Biochemist: A tryptophan near the end of a helix marks this site on our target, a DUF4160 domain-containing protein from Desulfovibrionaceae. The binder is a nanobody.

Target: MGTIKRFGKVRLAVFGGEHGRAHFHLAGPGFQCSLDLETLEMLASDAPPAVLRQVREWARANHDVIMAAWEEWNE

Starting binder: QVQLVESGGGVVQPGRSLRLSCAASGSTSGVLVMGWYRQAPGKQRELVASIIIKNGRTNYADSVKGRFTISRDNSKNTMYLQMNSLKPEDTAVYYCYAFSRIGIDPSSREFEIYWGQGTQVTVSS

Structural biologist: Every structure and binding outcome here is computed, not measured. Numbering runs sequentially along each chain and follows no antibody scheme.

Biochemist: In the binder's CDR3 loop, Phe111 rests against target Gly2, Ile4, Ala69 and that tryptophan, Trp73. How would F111S change engagement?

Structural biologist: Predicted engagement is about the same, so the start remains the running best. Serine only grazes target Thr3, Ile4 and Trp73, suggesting that the phenyl ring adds little in this design.

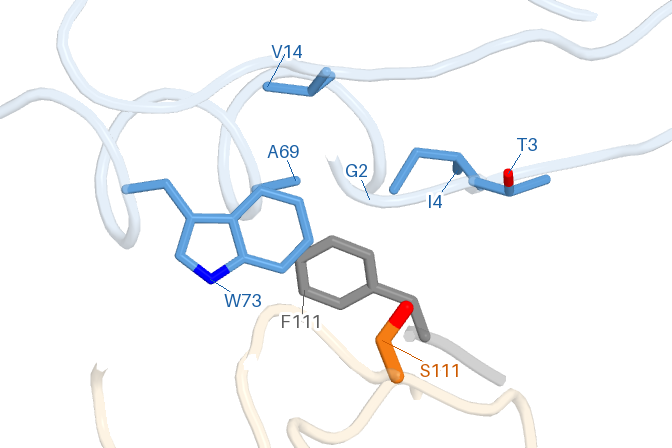
F111S, with the old side chain gray, the new one orange, and target residues including Ile4 and Trp73 blue. The close-ups each come from a single predicted structure, whose polar contacts are dashed; the text follows the consensus of the predictions, so the two can differ.

Biochemist: Binder Leu32 touches target Ala68 and Glu72, and binder Asn59 hydrogen-bonds to target Asp64. Is binding preserved, improved or reduced following L32G, N59D and F111G?

Structural biologist: Greatly reduced, in the prediction, and no reliable pose emerges. The glycines remove packing surface and aspartate may repel target Asp64, but these effects cannot be separated.

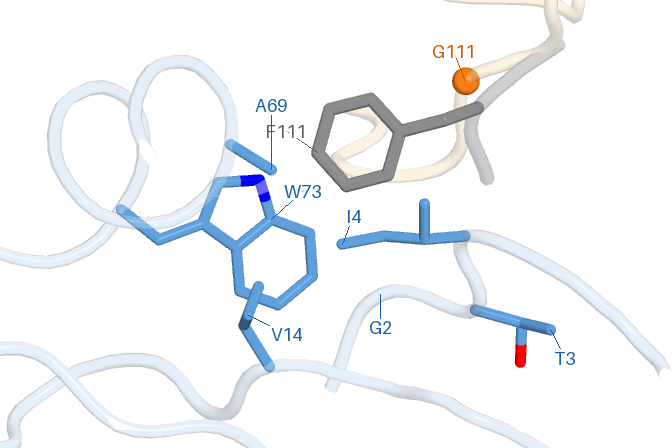
F111G laid onto the earlier pose, near target Ile4, Ala69 and Trp73.

Biochemist: Binder Val33 also meets target Asp64, while binder Ile113 brushes target Trp58. Will the target be bound less tightly after V33K, N59P and I113L?

Structural biologist: Yes, far less tightly, the prediction says, with no convincing placement. Proline cannot supply asparagine's hydrogen bond and lysine may crowd the helix, though any of the edits could be responsible.

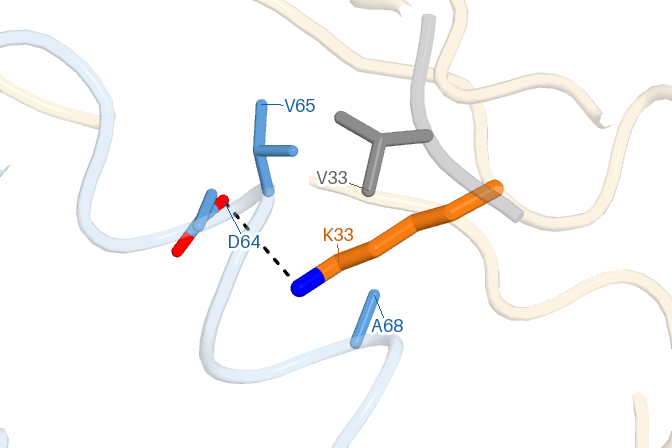
V33K beside target Asp64, Val65 and Ala68.

Biochemist: Binder Arg57 skims target Met67 and Glu71, and binder Arg101 forms a salt bridge with target Glu72. Is the R57K, R101K, F111R design an improvement?

Structural biologist: No, it's a large predicted step backward, without a dependable pose. The lysines keep the charge but change its reach, and arginine at 111 may bring charge into a largely nonpolar patch.

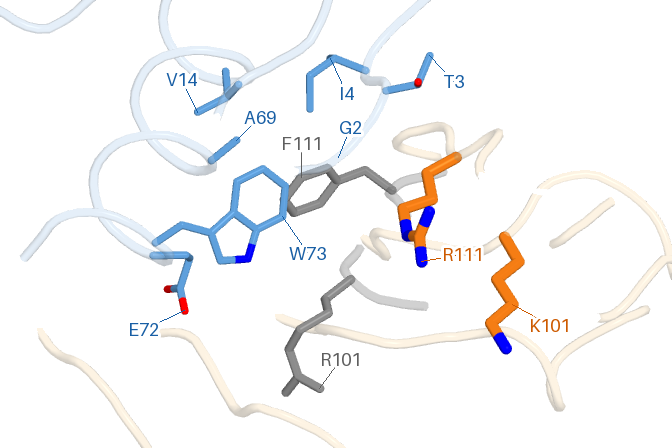
F111R and R101K near target Ile4, Glu72 and Trp73.

Biochemist: Binder Ser107 and Ser108 have no lasting target contacts. How would S107G and S108Y, together with F111Y, change engagement?

Structural biologist: They strengthen predicted engagement, and this becomes the running best. Binder Gly107 pairs backbone to backbone with target Met1, which binder Tyr108 also lies against. Binder Tyr111 hydrogen-bonds to target Glu72 and Trp73, and its backbone joins that of binder Arg109 in bonding to target Thr3. Binder Glu110 gains a salt bridge to target Arg6. The loop seems to align along the target's first strand, with the credit belonging to the edits as a set.

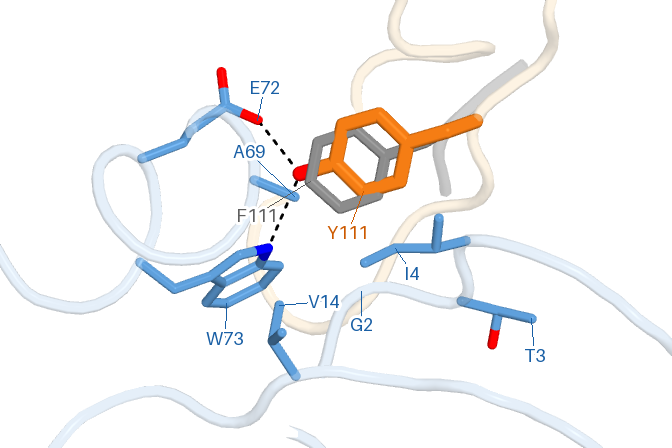
F111Y among target Thr3, Ile4, Glu72 and Trp73.

Biochemist: Binder Pro106 just reaches target Trp73. Is binding preserved, improved or reduced following P106A?

Structural biologist: Preserved, as modelled, and the running best stays. Alanine makes the same glancing contact, so proline's rigidity seems unnecessary here.

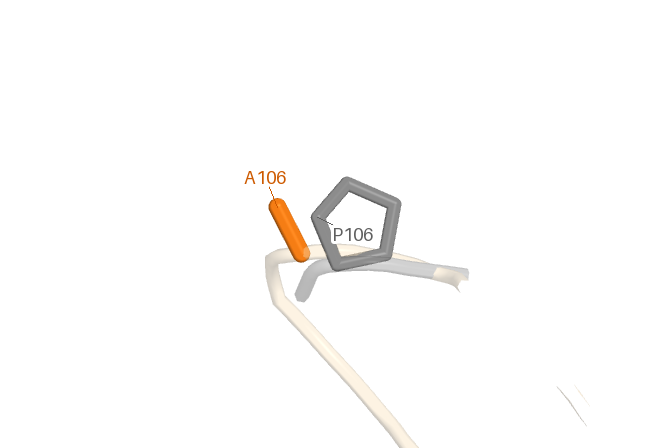
P106A, with no target residue close enough to draw.

Biochemist: Binder Tyr108 covers target Met1, and binder Tyr111 bonds to target Glu72 and Trp73. Will binding be looser after P106G, Y108G and Y111F?

Structural biologist: Yes, it's predicted to be looser. Binder Phe111 still packs but lacks the hydroxyl for those bonds, and the loop loses its packing and backbone bonds at target Met1. The added glycines may also make it too flexible.

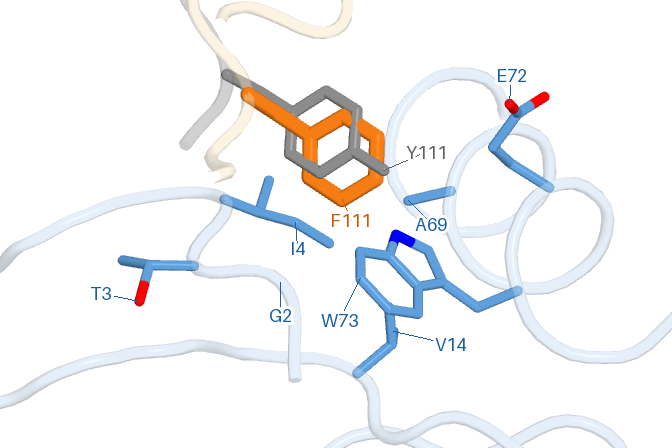
Y111F near target Ile4, Glu72 and Trp73.

Biochemist: Binder Ile52, Asp105 and Glu112 make no consistent target contact. Is the I52S, D105S, E112Y design an improvement?

Structural biologist: Yes, a predicted improvement, and the new running best. The replacements make no consistent contact either, though packing appears between binder Asn59 and target Asp64, and between binder Tyr108 and target Thr3. The effect may be indirect, and the contacts don't reveal which edit matters.

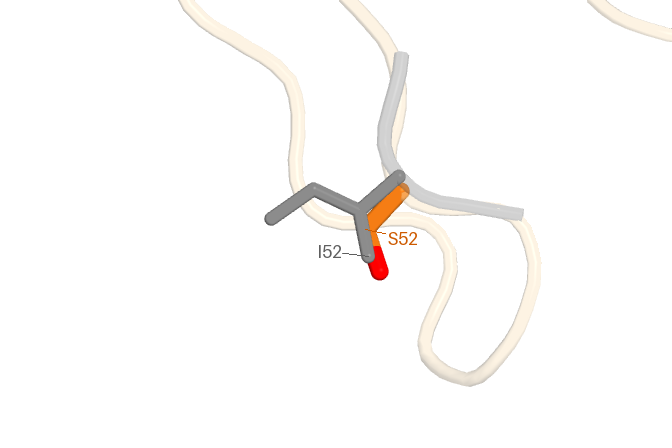
I52S, with no target residue within drawing range.

Biochemist: Binder Arg57 now forms a salt bridge with target Glu71. Binder Arg109 forms one with target Glu72 and bonds to the backbone of target Met1 and Thr3. How would R57G, R109P and Y111R change engagement?

Structural biologist: They weaken it sharply in the prediction, leaving the pose uncertain. Those salt bridges become impossible, and proline lacks the backbone NH used in strand pairing. Arginine may also fit poorly at 111.

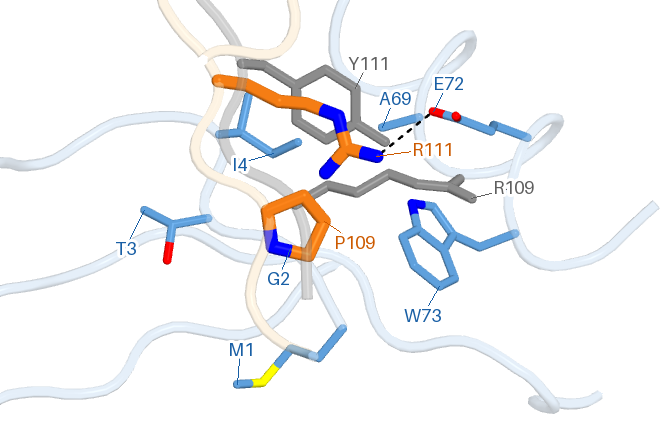
Y111R and R109P near target Met1, Thr3, Glu72 and Trp73.

Biochemist: Binder Phe99 sits on target Ile4, Val65 and Ala69, binder Gly107 bonds to target Met1, and binder Lys54 has no steady partner. What happens to binding following K54Y, F99L and G107A?

Structural biologist: Predicted binding falls steeply, and no trustworthy complex forms. Leucine may underfill the hydrophobic patch, or alanine may disfavor the loop's shape; neither edit is isolated.

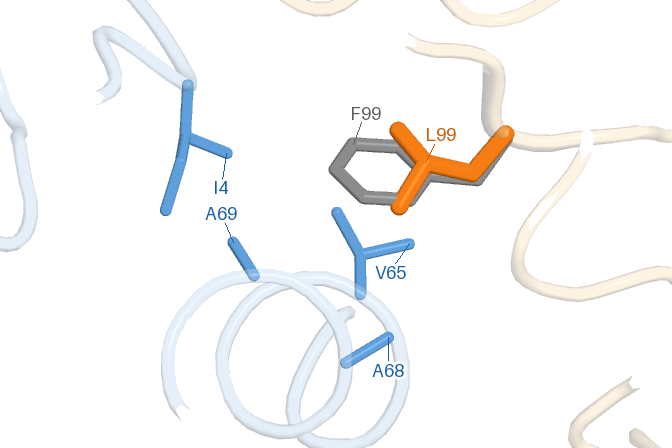
F99L against target Ile4, Val65, Ala68 and Ala69.

Biochemist: Binder Asn59 bonds to target Asp64, binder Tyr97 grazes target Val65, and binder Tyr108 now hydrogen-bonds to target Thr3 and Arg6. Will the target be held less tightly after N59R, Y97F and Y108W?

Structural biologist: Yes, less tightly, as computed. Binder Arg59 gains a salt bridge to target Asp64 and a hydrogen bond to target His63, while binder Phe97 still only grazes. But binder Trp108 keeps just target Met1, and binder Leu32 leaves target Ala68. The losses apparently outweigh the gains.

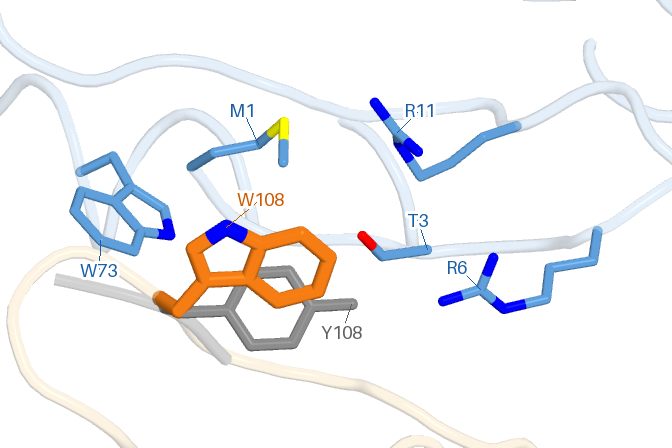
Y108W near target Met1, Thr3 and Arg6.

Biochemist: In CDR1, binder Val33 currently leans on target Val65. Is the V33Q design an improvement?

Structural biologist: Yes, a large predicted improvement, and it becomes the running best. Glutamine lies against target Asp64 and Ala68 and hydrogen-bonds to the Asp64 backbone. Binder Leu47, Tyr97 and Ile113 gain packing against target Asp64, Val65 and Trp58, respectively. The longer, polar side chain probably helps seat this whole face.

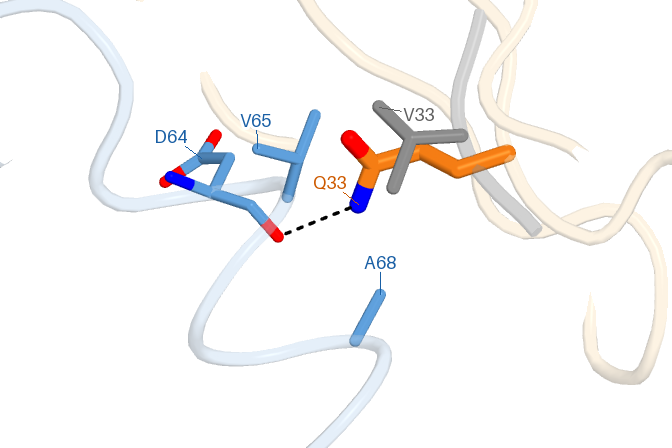
V33Q beside target Asp64, Val65 and Ala68.

Biochemist: Binder Tyr111 nestles against target Gly2, Ile4, Ala69 and Glu72, bonding to Thr3, Glu72 and Trp73. How would Y111H change engagement?

Structural biologist: It greatly weakens modelled engagement. Histidine still bonds to target Thr3 and Glu72, but loses the Trp73 bond and the packing against Ile4 and Ala69. Serine was tolerated here in the starting design, so the dependence on tyrosine's size and reach probably belongs to the remodelled loop.

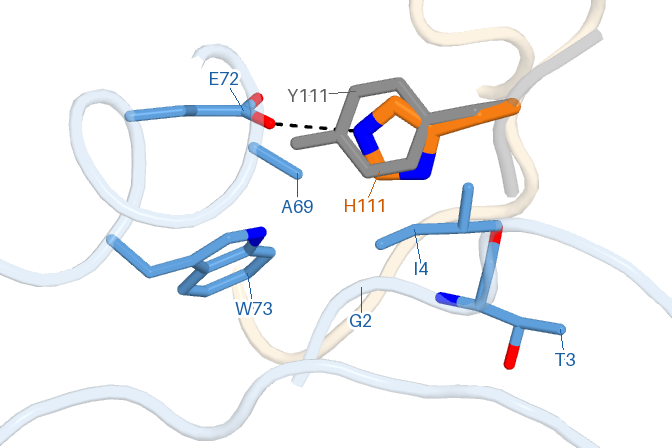
Y111H among target Thr3, Ile4, Ala69, Glu72 and Trp73.

Biochemist: Binder Gly107 and Tyr108 hold the target's first strand, and binder Ile113 contacts target Trp58 and Val65. Is binding preserved, improved or reduced following G107Y, Y108L and I113N?

Structural biologist: Much reduced, by prediction. Binder Tyr107 keeps the backbone bond to target Met1, but binder Leu108 retains only its Met1 packing, and binder Asn113 scarcely reaches target Val65. Binder Gln33 also loses its hydrogen bond. Losing polar and hydrophobic contacts together may unseat the interface.

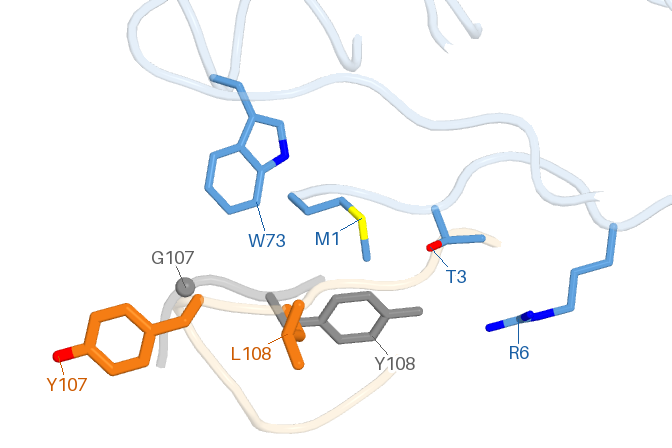
Y108L and G107Y near target Met1, Thr3 and Arg6.

Biochemist: Binder Gln33 bonds to target Asp64, binder Tyr108 to target Thr3 and Arg6, and binder Ile102 has no regular contact. Will binding be looser after Q33V, I102V and Y108D?

Structural biologist: Yes, it's expected to be far looser. Binder Val33 touches target Asp64 and Val65 without the hydrogen bond, binder Val102 remains uninvolved, and binder Asp108 hardly meets target Met1. Undoing the glutamine probably explains much of this, and losing the tyrosine may add to it.

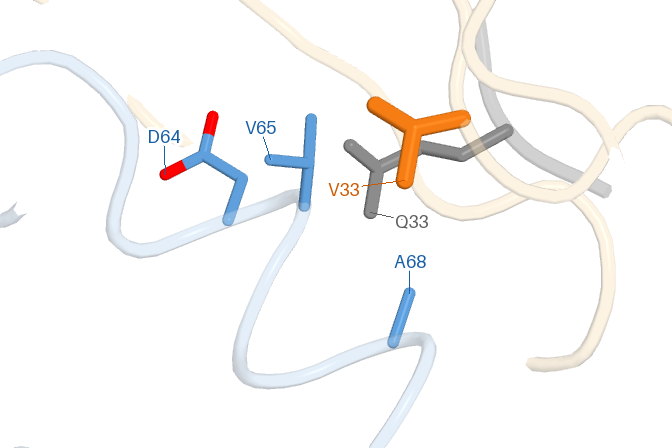
Q33V beside target Asp64, Val65 and Ala68.

Biochemist: Binder Arg101 lies against target Glu72 and pairs with its charge. Is the R101N design an improvement?

Structural biologist: No, it's a predicted step backward. Asparagine hydrogen-bonds to target Glu72, but the salt bridge goes, as does binder Ile113's packing. A short, neutral side chain seems an incomplete substitute.

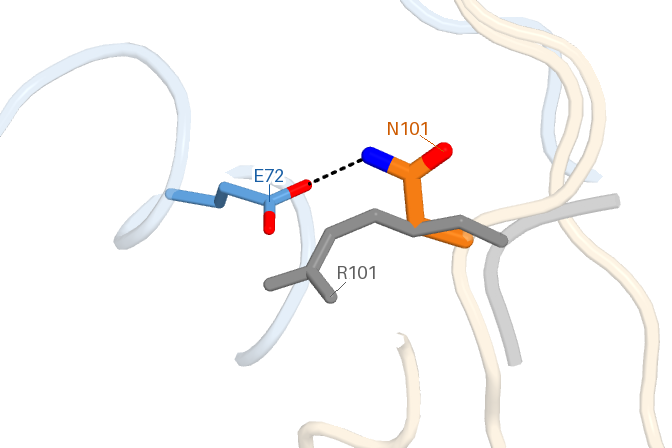
R101N next to target Glu72.

Biochemist: Binder Phe99 covers target Ile4, Val65, Ala68 and Ala69, and binder Ile113 covers target Trp58 and Val65. How would F99I and I113A, along with R101Q, change engagement?

Structural biologist: Computed engagement is far weaker, with no credible pose. Smaller side chains probably leave hydrophobic gaps while glutamine removes a useful charge, but their shares are unknown.

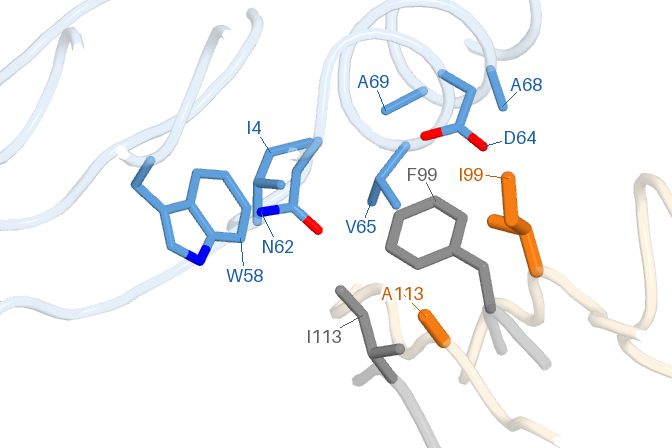
F99I and I113A near target Ile4, Trp58, Val65 and Ala69.

Biochemist: Besides its backbone bonds, binder Arg109 touches target Trp73 and forms a salt bridge with target Glu72. Is binding preserved, improved or reduced following R109L?

Structural biologist: Reduced, in the model. Leucine keeps the backbone bonds and the packing against target Trp73 but loses Glu72, which suggests that the charge pairing matters.

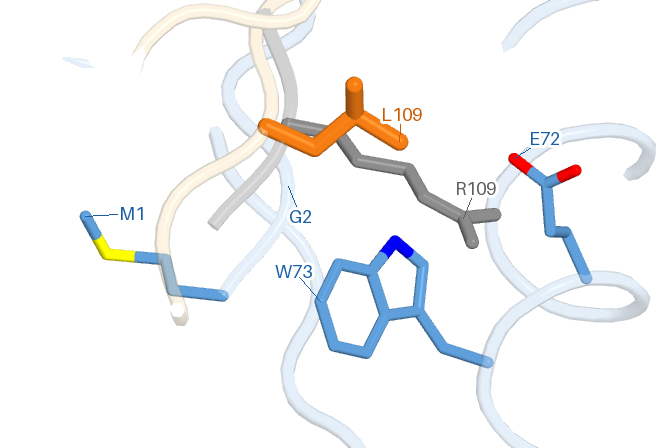
R109L near target Met1, Glu72 and Trp73.

Biochemist: The side chains of binder Gln33, Tyr108 and Tyr111 hydrogen-bond to the target's helix and first strand. Will the target be bound less tightly after Q33V, Y108S and Y111F?

Structural biologist: Yes, far less tightly, as predicted. Binder Val33 rests on target Val65, binder Ser108 only brushes target Met1 and Trp73, and binder Phe111 keeps packing and its backbone bond. Those side-chain hydrogen bonds vanish, as does binder Asn59's to target Asp64. The remaining packing apparently cannot compensate.

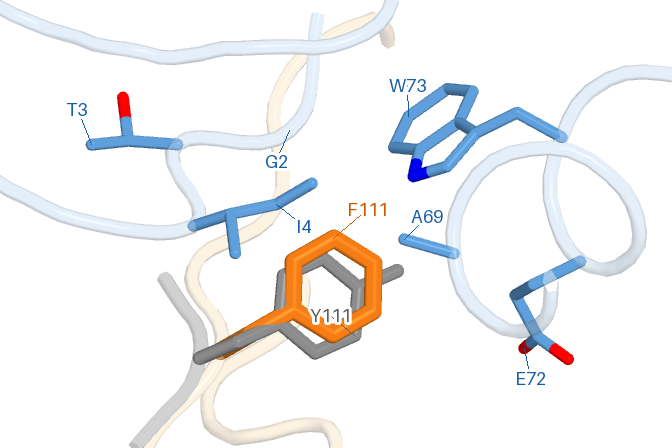
Y111F among target Ile4, Ala69, Glu72 and Trp73.

Biochemist: Which design is best overall?

Structural biologist: The one carrying V33Q, I52S, D105S, S107G, S108Y, F111Y and E112Y. Its interface is confidently modelled, and its predicted binding is far better than the start's.

Final binder: QVQLVESGGGVVQPGRSLRLSCAASGSTSGVLQMGWYRQAPGKQRELVASISIKNGRTNYADSVKGRFTISRDNSKNTMYLQMNSLKPEDTAVYYCYAFSRIGISPGYREYYIYWGQGTQVTVSS

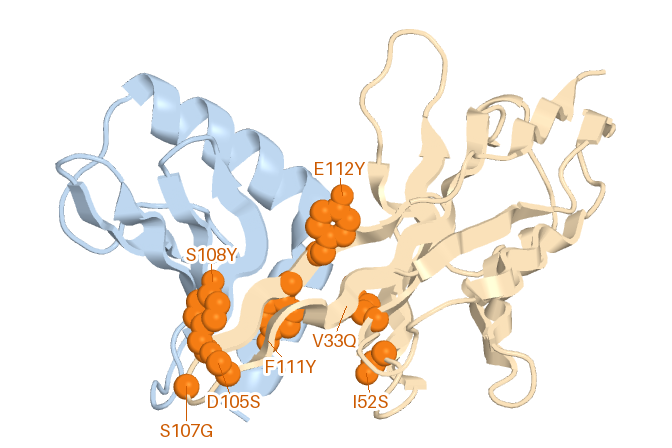
The final complex, target pale blue and binder pale orange, with side chains that differ from the start as orange spheres.

Biochemist: So what does this target want from a binder?

Structural biologist: The predictions favor gripping its first strand and last helix together. Along the strand, they favor a CDR3 backbone paired with target Met1 and Thr3, with binder Tyr108 bonding to target Thr3 and Arg6. Binder Tyr111 spans strand and helix, its ring on target Ile4 and Ala69 and its hydroxyl toward target Glu72 and Trp73.

On the helix, they favor glutamine at binder position 33 for the backbone of target Asp64, and arginines at binder positions 101 and 109 for target Glu72. Single edits support those choices and the tyrosine at 111. The case for binder Tyr108, polar Asn59 and bulky, hydrophobic Phe99 and Ile113 rests on contacts and combined edits.

The predictions disfavor neutralizing those arginines or putting histidine at 111. They also disfavor combinations that strip the tyrosine hydroxyls, shrink the hydrophobic side chains or place proline at hydrogen-bonding positions.